# Mutating a minibinder against a CheW-like domain

The target was a CheW-like domain-containing protein from Oxalobacteraceae.

Target sequence: MKLIEFKCQDHRFGLPIACVRRALLSAQPTVLPGAPEVVLGVLNIGSEVITIIDFRRRIGLPGGAIDTSQRLIIVELANCSVGFLVDDVLGITDRDVCGLADVPQQLAGADFVKAIIRLDDGLCIILDPERFLFEDEIALLRNALGAA

Starting binder sequence: SERLEAIFERARELLGEELKDDEEILAELLDALEEMYDDILGDDDFNIWDMWIFNFGDDNFIALQKEDDDTYRFTLDLGDNLDVFTVTLDDND

Predicted structure:
């Protein structure tokens, strides 16, 4: 399983490399009034307006001011591209699927968790980026983008 | 830019030597490198990227990652193991 791996505080995450286009230095998004709280705003990237999601807020951590050590991971979804603000990009890996862990019951309701891989020094939480926004958040975002 | 051109020229040289007996694979990789290079040059955000990923063929990719001012890392997936090499520029030593 080929992944881009990144961290948020002390937690390691992975995205399937096939859906990732770029990792960029952090930048301050333009605020989008009416957008969901997990949406920091929008940026123009490669002539495309890309919605920027605060990964910390999505996983239940407090947000904060954007730091220059942070990165944006640009992800292509079925109908659009989005950017994830993450704490650091760790690199590209090929993880052995034979090390897959069961999803803990307390994470069973997290629709965006695709799998968890056990590592020697912890866990790698593999994400499904298509499920990263909830339906009510998508509706708020569409309305905010339409009003802008 | 001249730096990006030098990086890709050096990458083509390294691949040509490594894959000299695998002409069909080499040709596919060189075509992908050329498309990737054109994509990066066409992007106004070239100076702020940290990693660029170019997917091609059936689940293959080339990734280019800045490691420092003069060192760039290529990661290749040709359907099996990941191949990694680095390019170090010395134009201004």
């Amino acid at each position: 399983m080929k992944l881009i791996e990144f961290k948020c505080q002390d937690h390691r995450f992975g995205l399937p490399i096939a859906c990732v286009r770029r990792a960029l230095l952090s930048a301050q998004p333009t605020v989008l009034p009416g957008a969901p709280e997990v949406v920091l705003g929008v940026l123009n990237i490669g002539s495309e307006v890309i919605t920027i999601i605060d990964f910390r807020r999505r996983i239940g951590l407090p947000g904060g001011a954007i730091d220059t050590s942070q990165r944006l991971i640009i992800v292509e979804l079925a109908n659009c591209s989005v950017g994830f603000l993450v704490d650091d990009v760790l690199g590209i890996t090929d993880r052995d699927v034979c090390g897959l862990a069961d999803v803990p019951q307390q994470l069973a309701g997290a629709d965006f968790v695709k799998a968890i891989i056990r590592l020697d020094d912890g866990l790698c939480i593999i994400l499904d980026p298509e499920r990263f926004l909830f339906e009510d958040e998508i509706a708020l975002l569409r309305n905010a983008l339409g009003a802008a | 830019s001249e730096r990006l051109e030098a990086i890709f020229e050096r990458a083509r040289e390294l691949l040509g030597e490594e894959l000299k007996d695998d002409e069909e694979i080499l040709a596919e990789l060189l075509d992908a490198l050329e498309e990737m290079y054109d994509d990066i040059l066409g992007d106004d955000d070239f100076n702020i990227w940290d990693m660029w990923i170019f997917n091609f063929g059936d689940d293959n990719f080339i990734a280019l990652q800045k490691e420092d001012d003069d060192t760039y890392r290529f990661t290749l997936d040709l359907g099996d193991n990941l191949d990694v090499f680095t390019v170090t520029l010395d134009d201004n030593d």

All structures here were computed, and every change in binding is a prediction rather than a measurement.

## M51N and F61L

The first mutant, M51N with F61L, was predicted to bind far more weakly than the starting design, our initial baseline. On the binder's first strand, M51 had packed against target I4 and I92 and made a backbone hydrogen bond with A23. On the second, F61 had touched target K2, I17 and I92. The mutant could not be placed reliably. A polar amide on that hydrophobic patch was a plausible cause, though the two mutations were not separated.

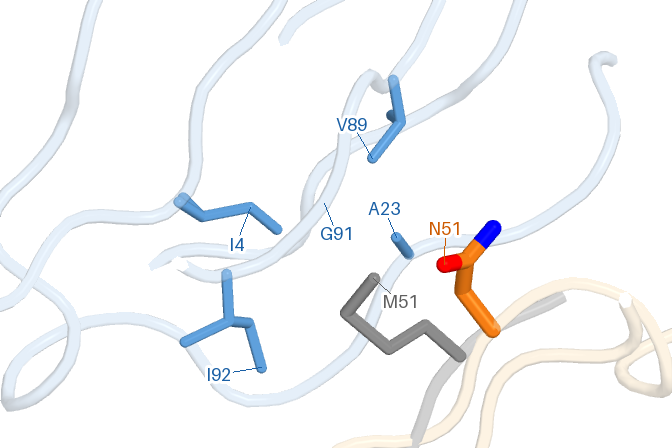
M51N near target I4, A23 and I92, with the old side chain gray, the new one orange and target residues blue. Dashes in these pictures mark polar contacts in a single prediction; some don't hold up in repeat predictions, and the text doesn't count them.

## I53M

I53M alone had a negative predicted effect. Methionine kept this first-strand position's contacts with target I17, V20 and R21, including the backbone hydrogen bond to R21, but binder F61 lost touch with target K2. Perhaps the longer, more flexible side chain fitted less neatly than a β-branched one.

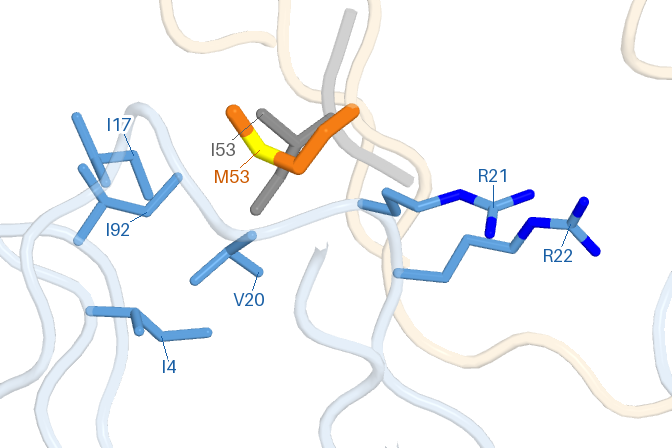
I53M beside target I17, V20 and R21.

## I48L and I53A

Combining I48L with I53A also weakened predicted binding. In the loop before the first strand, L48 preserved the backbone hydrogen bond with target L25. A53 still held target R21 but no longer reached I17 or V20, so lost hydrophobic packing seemed the likelier explanation.

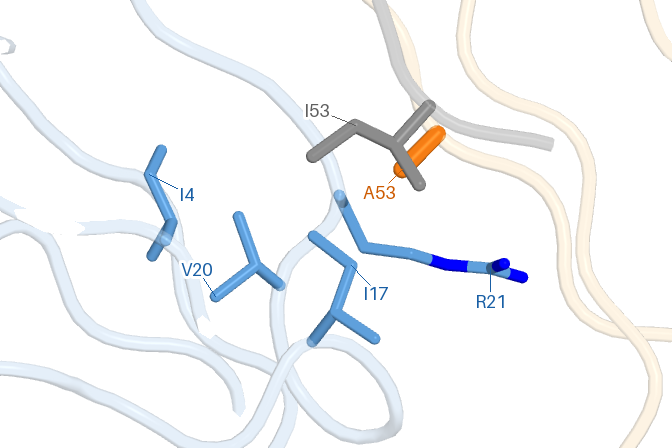
I53A with target I17, V20 and R21.

## I48F, F61M and D80E

With I48F, F61M and D80E, predicted binding was about the same, and the baseline stayed. F48 kept the backbone bond to target L25, while M61 only grazed I17 and I92. The backbone of loop residue E80 gained a hydrogen bond to target K2, and binder D50 and M51 picked up packing on A23 and G91, respectively. Gains and losses may have cancelled.

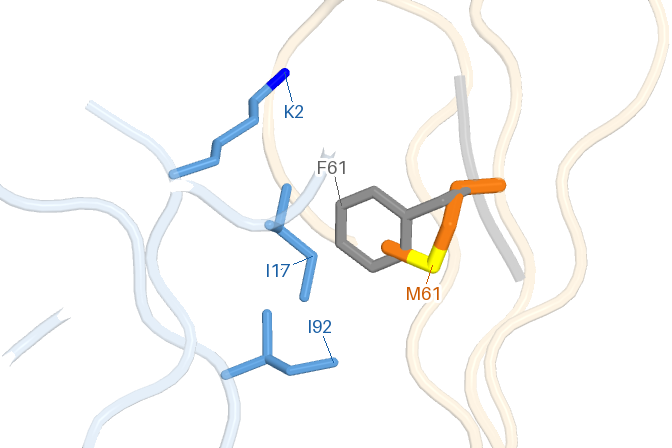
F61M near target K2, I17 and I92.

## D50E and I53V

The D50E and I53V mutant was predicted to bind more tightly and became the baseline. On the first strand, E50 retained the aspartate's salt bridge with target R71 and its backbone bond with A23, and added packing on L25, presumably through its extra methylene. V53, β-branched like isoleucine, kept the contacts with target I17, V20 and R21. The new contact pointed toward E50, but neither mutation was tried alone.

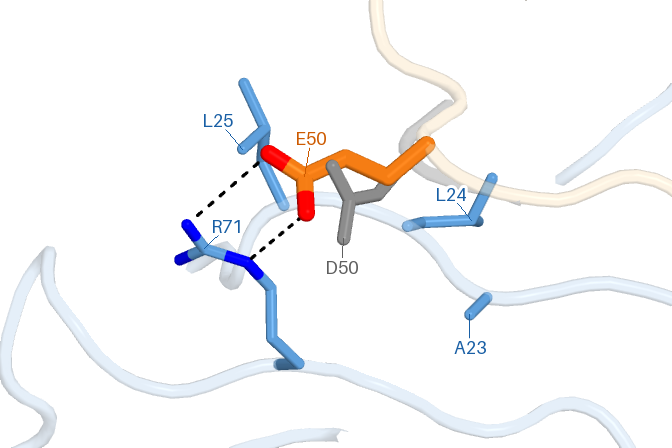
D50E among target A23, L24, L25 and R71.

## E50D, M51K and N55R

For E50D, M51K and N55R together, the predicted effect was strongly negative, and no trustworthy complex emerged. D50 merely restored the starting residue, making the other two more suspect. K51 brought a charge to where methionine had packed on target I4, A23 and I92. R55 replaced a compact first-strand asparagine that had touched target A18 and hydrogen-bonded to the backbone of A18 and V20.

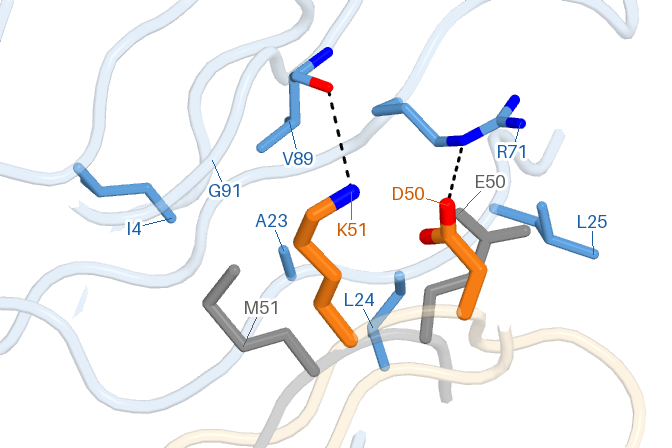
M51K and E50D with target I4, A23, L25 and R71.

## M51S, N55D and D80I

Predicted binding fell sharply again with M51S, N55D and D80I, and the binder's position was too uncertain to read contacts. Serine removed most of the hydrophobic side chain at 51. Aspartate at 55 could not donate hydrogen bonds to the target backbone as asparagine could, and D80 had made a backbone bond to target K2. Any of these might have mattered, but all three mutants with a polar residue at 51 had now fared badly.

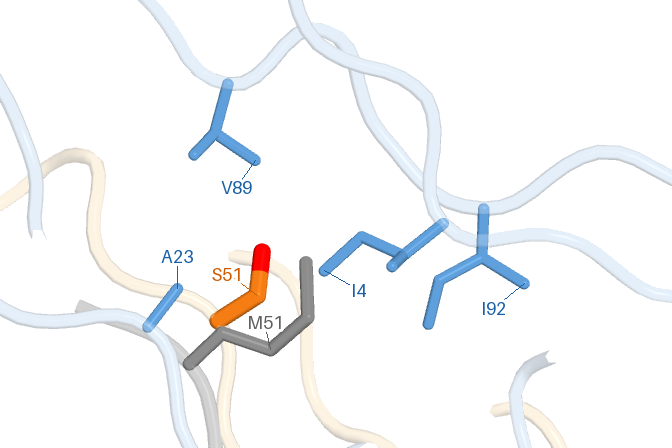
M51S facing target I4, A23, V89 and I92.

## D91P

D91P left predicted binding essentially unchanged and was not kept. Neither aspartate nor proline made a lasting target contact from this loop near the binder's C-terminus.

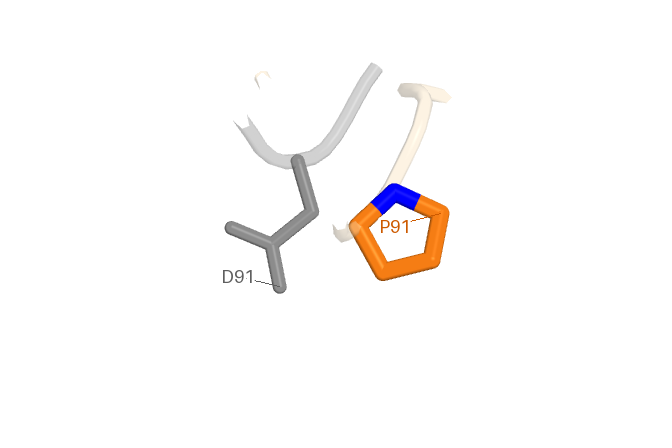
D91P, with no target residue close enough to draw.

## D43L, M51F and W52D

The predicted effect of D43L, M51F and W52D was neutral, so the baseline held. Loop residue L43 traded a salt bridge with target R22 for packing, while first-strand D52 formed a new salt bridge to the same arginine. F51 left target I92 but packed on I4, V20, R22, A23 and V89. Elsewhere, binder D39 and E50 gained contacts, and V53 stopped packing on target R21. Apparently position 51 could accept a large hydrophobe, and the acid facing R22 could be relocated.

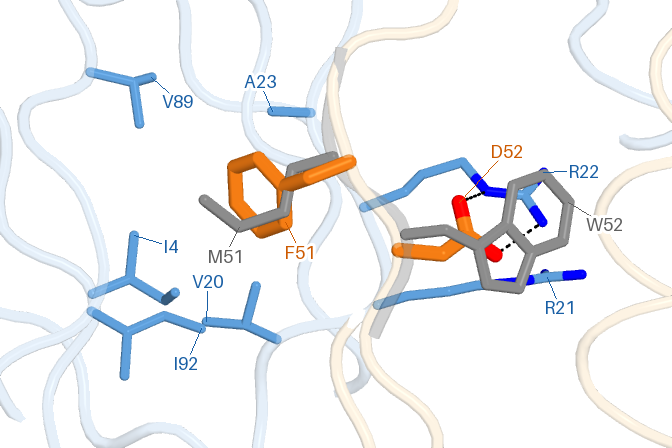
M51F and W52D with target I4, V20, R22, A23 and V89.

## I48P, E50F and F61Y

The mutant carrying I48P, E50F and F61Y was predicted to bind more weakly. P48 added packing on target L25, and F50 lay against A23, L24, R71 and V89, but the salt bridge with R71 was gone. Y61 lost target K2, binder T75 lost I92, and binder L82 lost K2 and D94. New loop contacts with target I45 and G46 evidently did not compensate. The cost could have come from the missing charge, the loosened contacts around K2, or both.

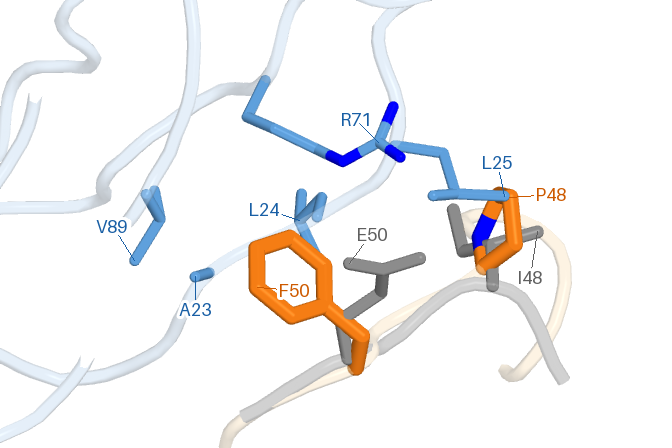
E50F and I48P near target A23, L24, L25, R71 and V89.

## F61L

On its own, F61L made little difference to predicted binding and was not adopted. Leucine touched only target I17, giving up K2 and I92, while binder V53 lost I17 and N55 lost its packing on A18. The contacts did not explain this tolerance. Although the baseline had since changed, the result suggested that M51N had been the main problem in the first mutant.

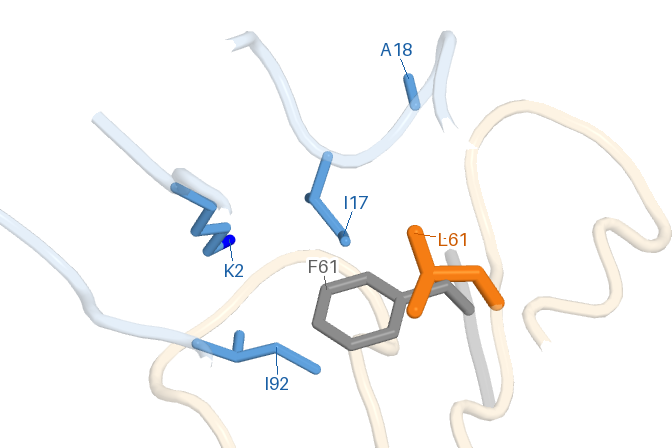
F61L with target K2, I17, A18 and I92.

## D44G and M51I

D44G with M51I was likewise predicted to bind about as well as the baseline, which remained. Loop position 44 had no persistent target contact in either form. I51 kept its packing and backbone bond with target A23 but no longer reached I4 or I92. The bond from binder I48 to L25 and the packing of T75 on I92 also went. Hydrophobic character at 51 therefore seemed more important than methionine's particular contacts.

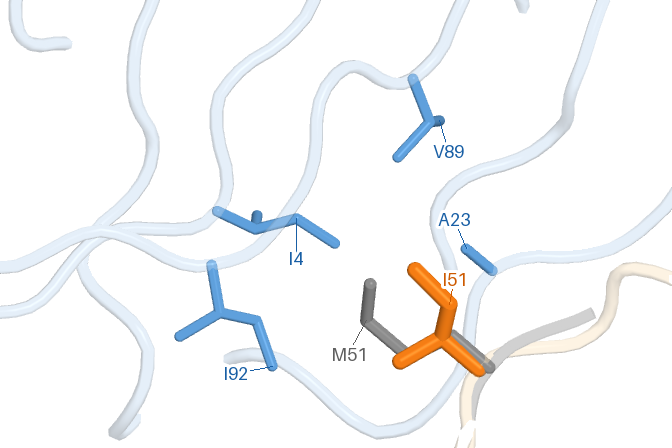
M51I near target I4, A23, V89 and I92.

## D45N and I48Y

No appreciable change was predicted for D45N and I48Y, and neither was retained. N45 lost the aspartate's hydrogen bond to the backbone of target G46, but binder D43 took it over. Y48 kept the backbone bond with target L25 and added packing there, and binder F46 reached A27. The loop appeared able to rearrange with little net consequence.

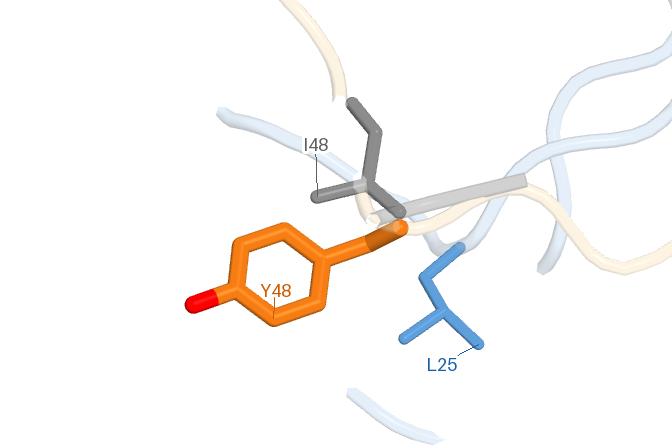
I48Y beside target L25.

## F61K, A63S and L82M

F61K, A63S and L82M had a large negative predicted effect and left no dependable model of the complex. On the second strand, F61 had packed on target K2, I17 and I92, and A63 had just brushed I92. On the fourth, L82 had met K2 and D94. A lysine between two isoleucines and beside another lysine looked the least suitable change, though it was not tested separately.

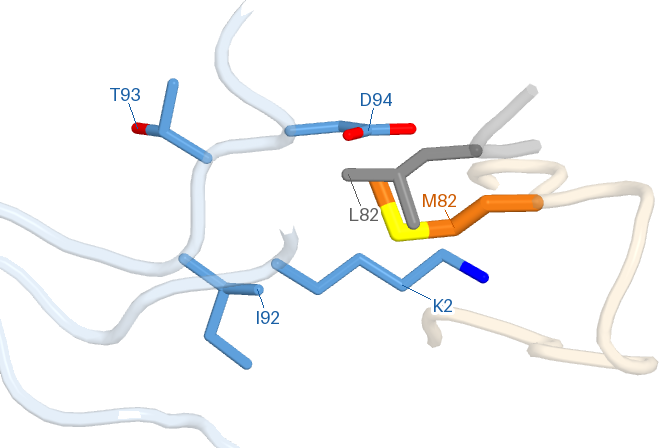
L82M near target K2, I92, T93 and D94.

## W49G, M51I and L82W

The predicted effect of W49G, M51I and L82W was positive, and all three entered the baseline. Glycine removed a first-strand tryptophan that had hardly touched target A23 and L24. I51 again held only A23, while W82 added target T93 to the leucine's contacts with K2 and D94.

The neighbouring contacts also shifted. Binder E50 gave up its backbone bond with target A23 and its packing on R71, instead packing on L24 and hydrogen-bonding to the backbone of L25. Binder N47 gained packing on L25 as I48 lost its bond there. Since M51I had been neutral alongside D44G, the gain more likely came from the broad indole at 82, the rearrangement around G49, or both.

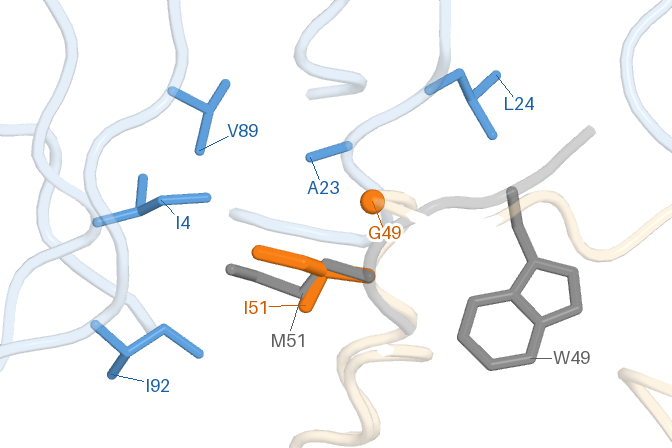
M51I and W49G with target I4, A23, L24 and I92.

## N55H

N55H was predicted to bind more tightly and was carried forward. In this baseline, asparagine had hydrogen-bonded to the backbone of target I17, A18 and V20. Histidine kept the bonds to I17 and V20 and still packed on A18. Its ring may have covered that surface better while still donating hydrogen bonds, but the contacts alone did not account for the gain.

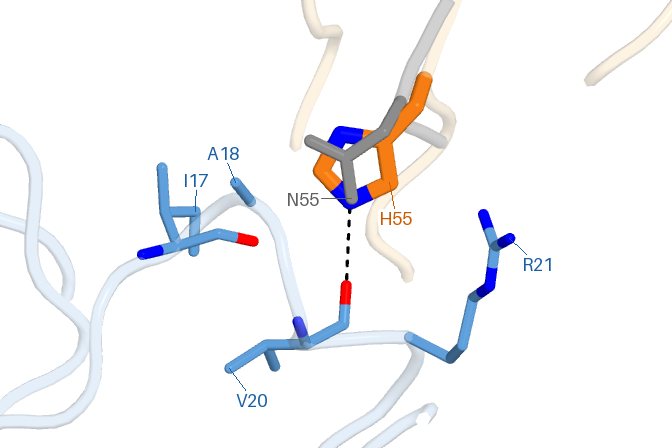
N55H against target I17, A18, V20 and R21.

## E35K and I48P

Introducing E35K and I48P had no clear predicted effect, so both were dropped. Position 35, on the binder's second helix, made no stable target contact with either charge. Proline at 48, like the isoleucine it replaced, now only skimmed target L25.

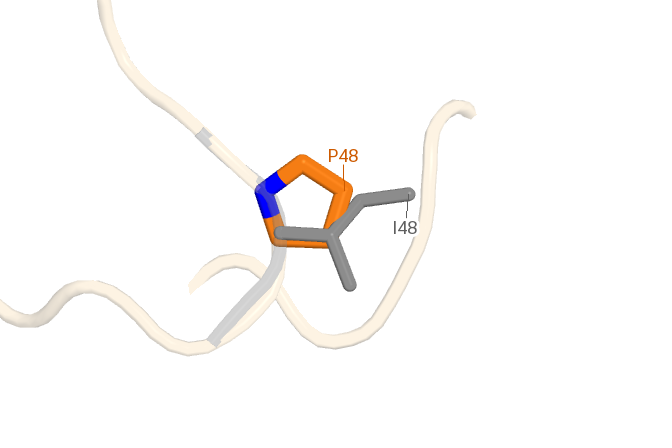
I48P, with no target residue near enough to be shown.

## A11V, M36L and D77N

Predicted binding stayed level with A11V, M36L and D77N, and the baseline was unchanged. Helical positions 11 and 36 did not engage the target. On the third strand, N77 replaced a salt bridge to target K2 with a hydrogen bond and kept its packing, while the backbone of binder G79 gained a bond to K2. Neutral polar partners seemed sufficient for this lysine.

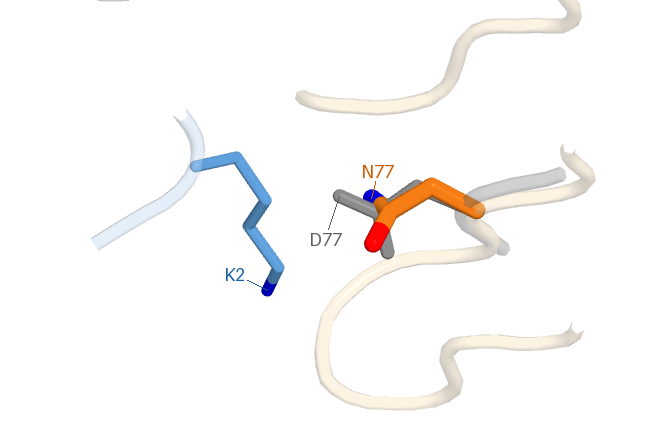
D77N beside target K2.

## What this target wants from a binder

The best design carried W49G, D50E, M51I, I53V, N55H and L82W. It was predicted to bind far more tightly than the starting design, with a confidently modelled interface.

Final binder sequence: SERLEAIFERARELLGEELKDDEEILAELLDALEEMYDDILGDDDFNIGEIWVFHFGDDNFIALQKEDDDTYRFTLDLGDNWDVFTVTLDDND

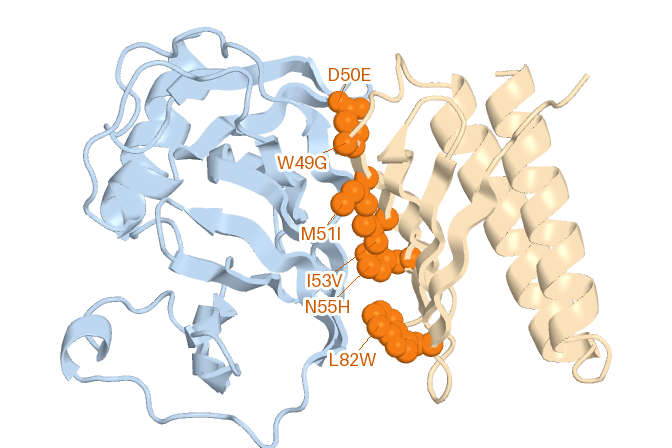
The final complex, with the target pale blue, the binder pale orange and side chains that differ from the start as orange spheres.

The predictions favored a binder strand paired with the target's strand, through backbone hydrogen bonds from binder 51 to target A23 and from 53 to R21. Position 51 needed to stay hydrophobic, with methionine, phenylalanine and isoleucine all accommodated. Position 53 did best with valine or isoleucine against target I17 and V20. Flanking them, the favored residues were glutamate at 50, reaching target A23 to L25, and histidine at 55, bonding to the backbone of I17 and V20. Histidine was the only improvement traced to a single mutation.

Beyond that strand, the models favored a hydrophobe at binder 61 near target I17 and I92, and the best design had tryptophan at 82 across K2 and I92 to D94. Target R22 was served by an acid at binder 43 or 52, and K2 by aspartate or asparagine at 77. The helical and loop positions tested were mostly permissive.

The predictions argued against polar or charged residues at 51, methionine or alanine at 53, and probably charges at 55 and 61, although most of that evidence came from mutants with several changes at once.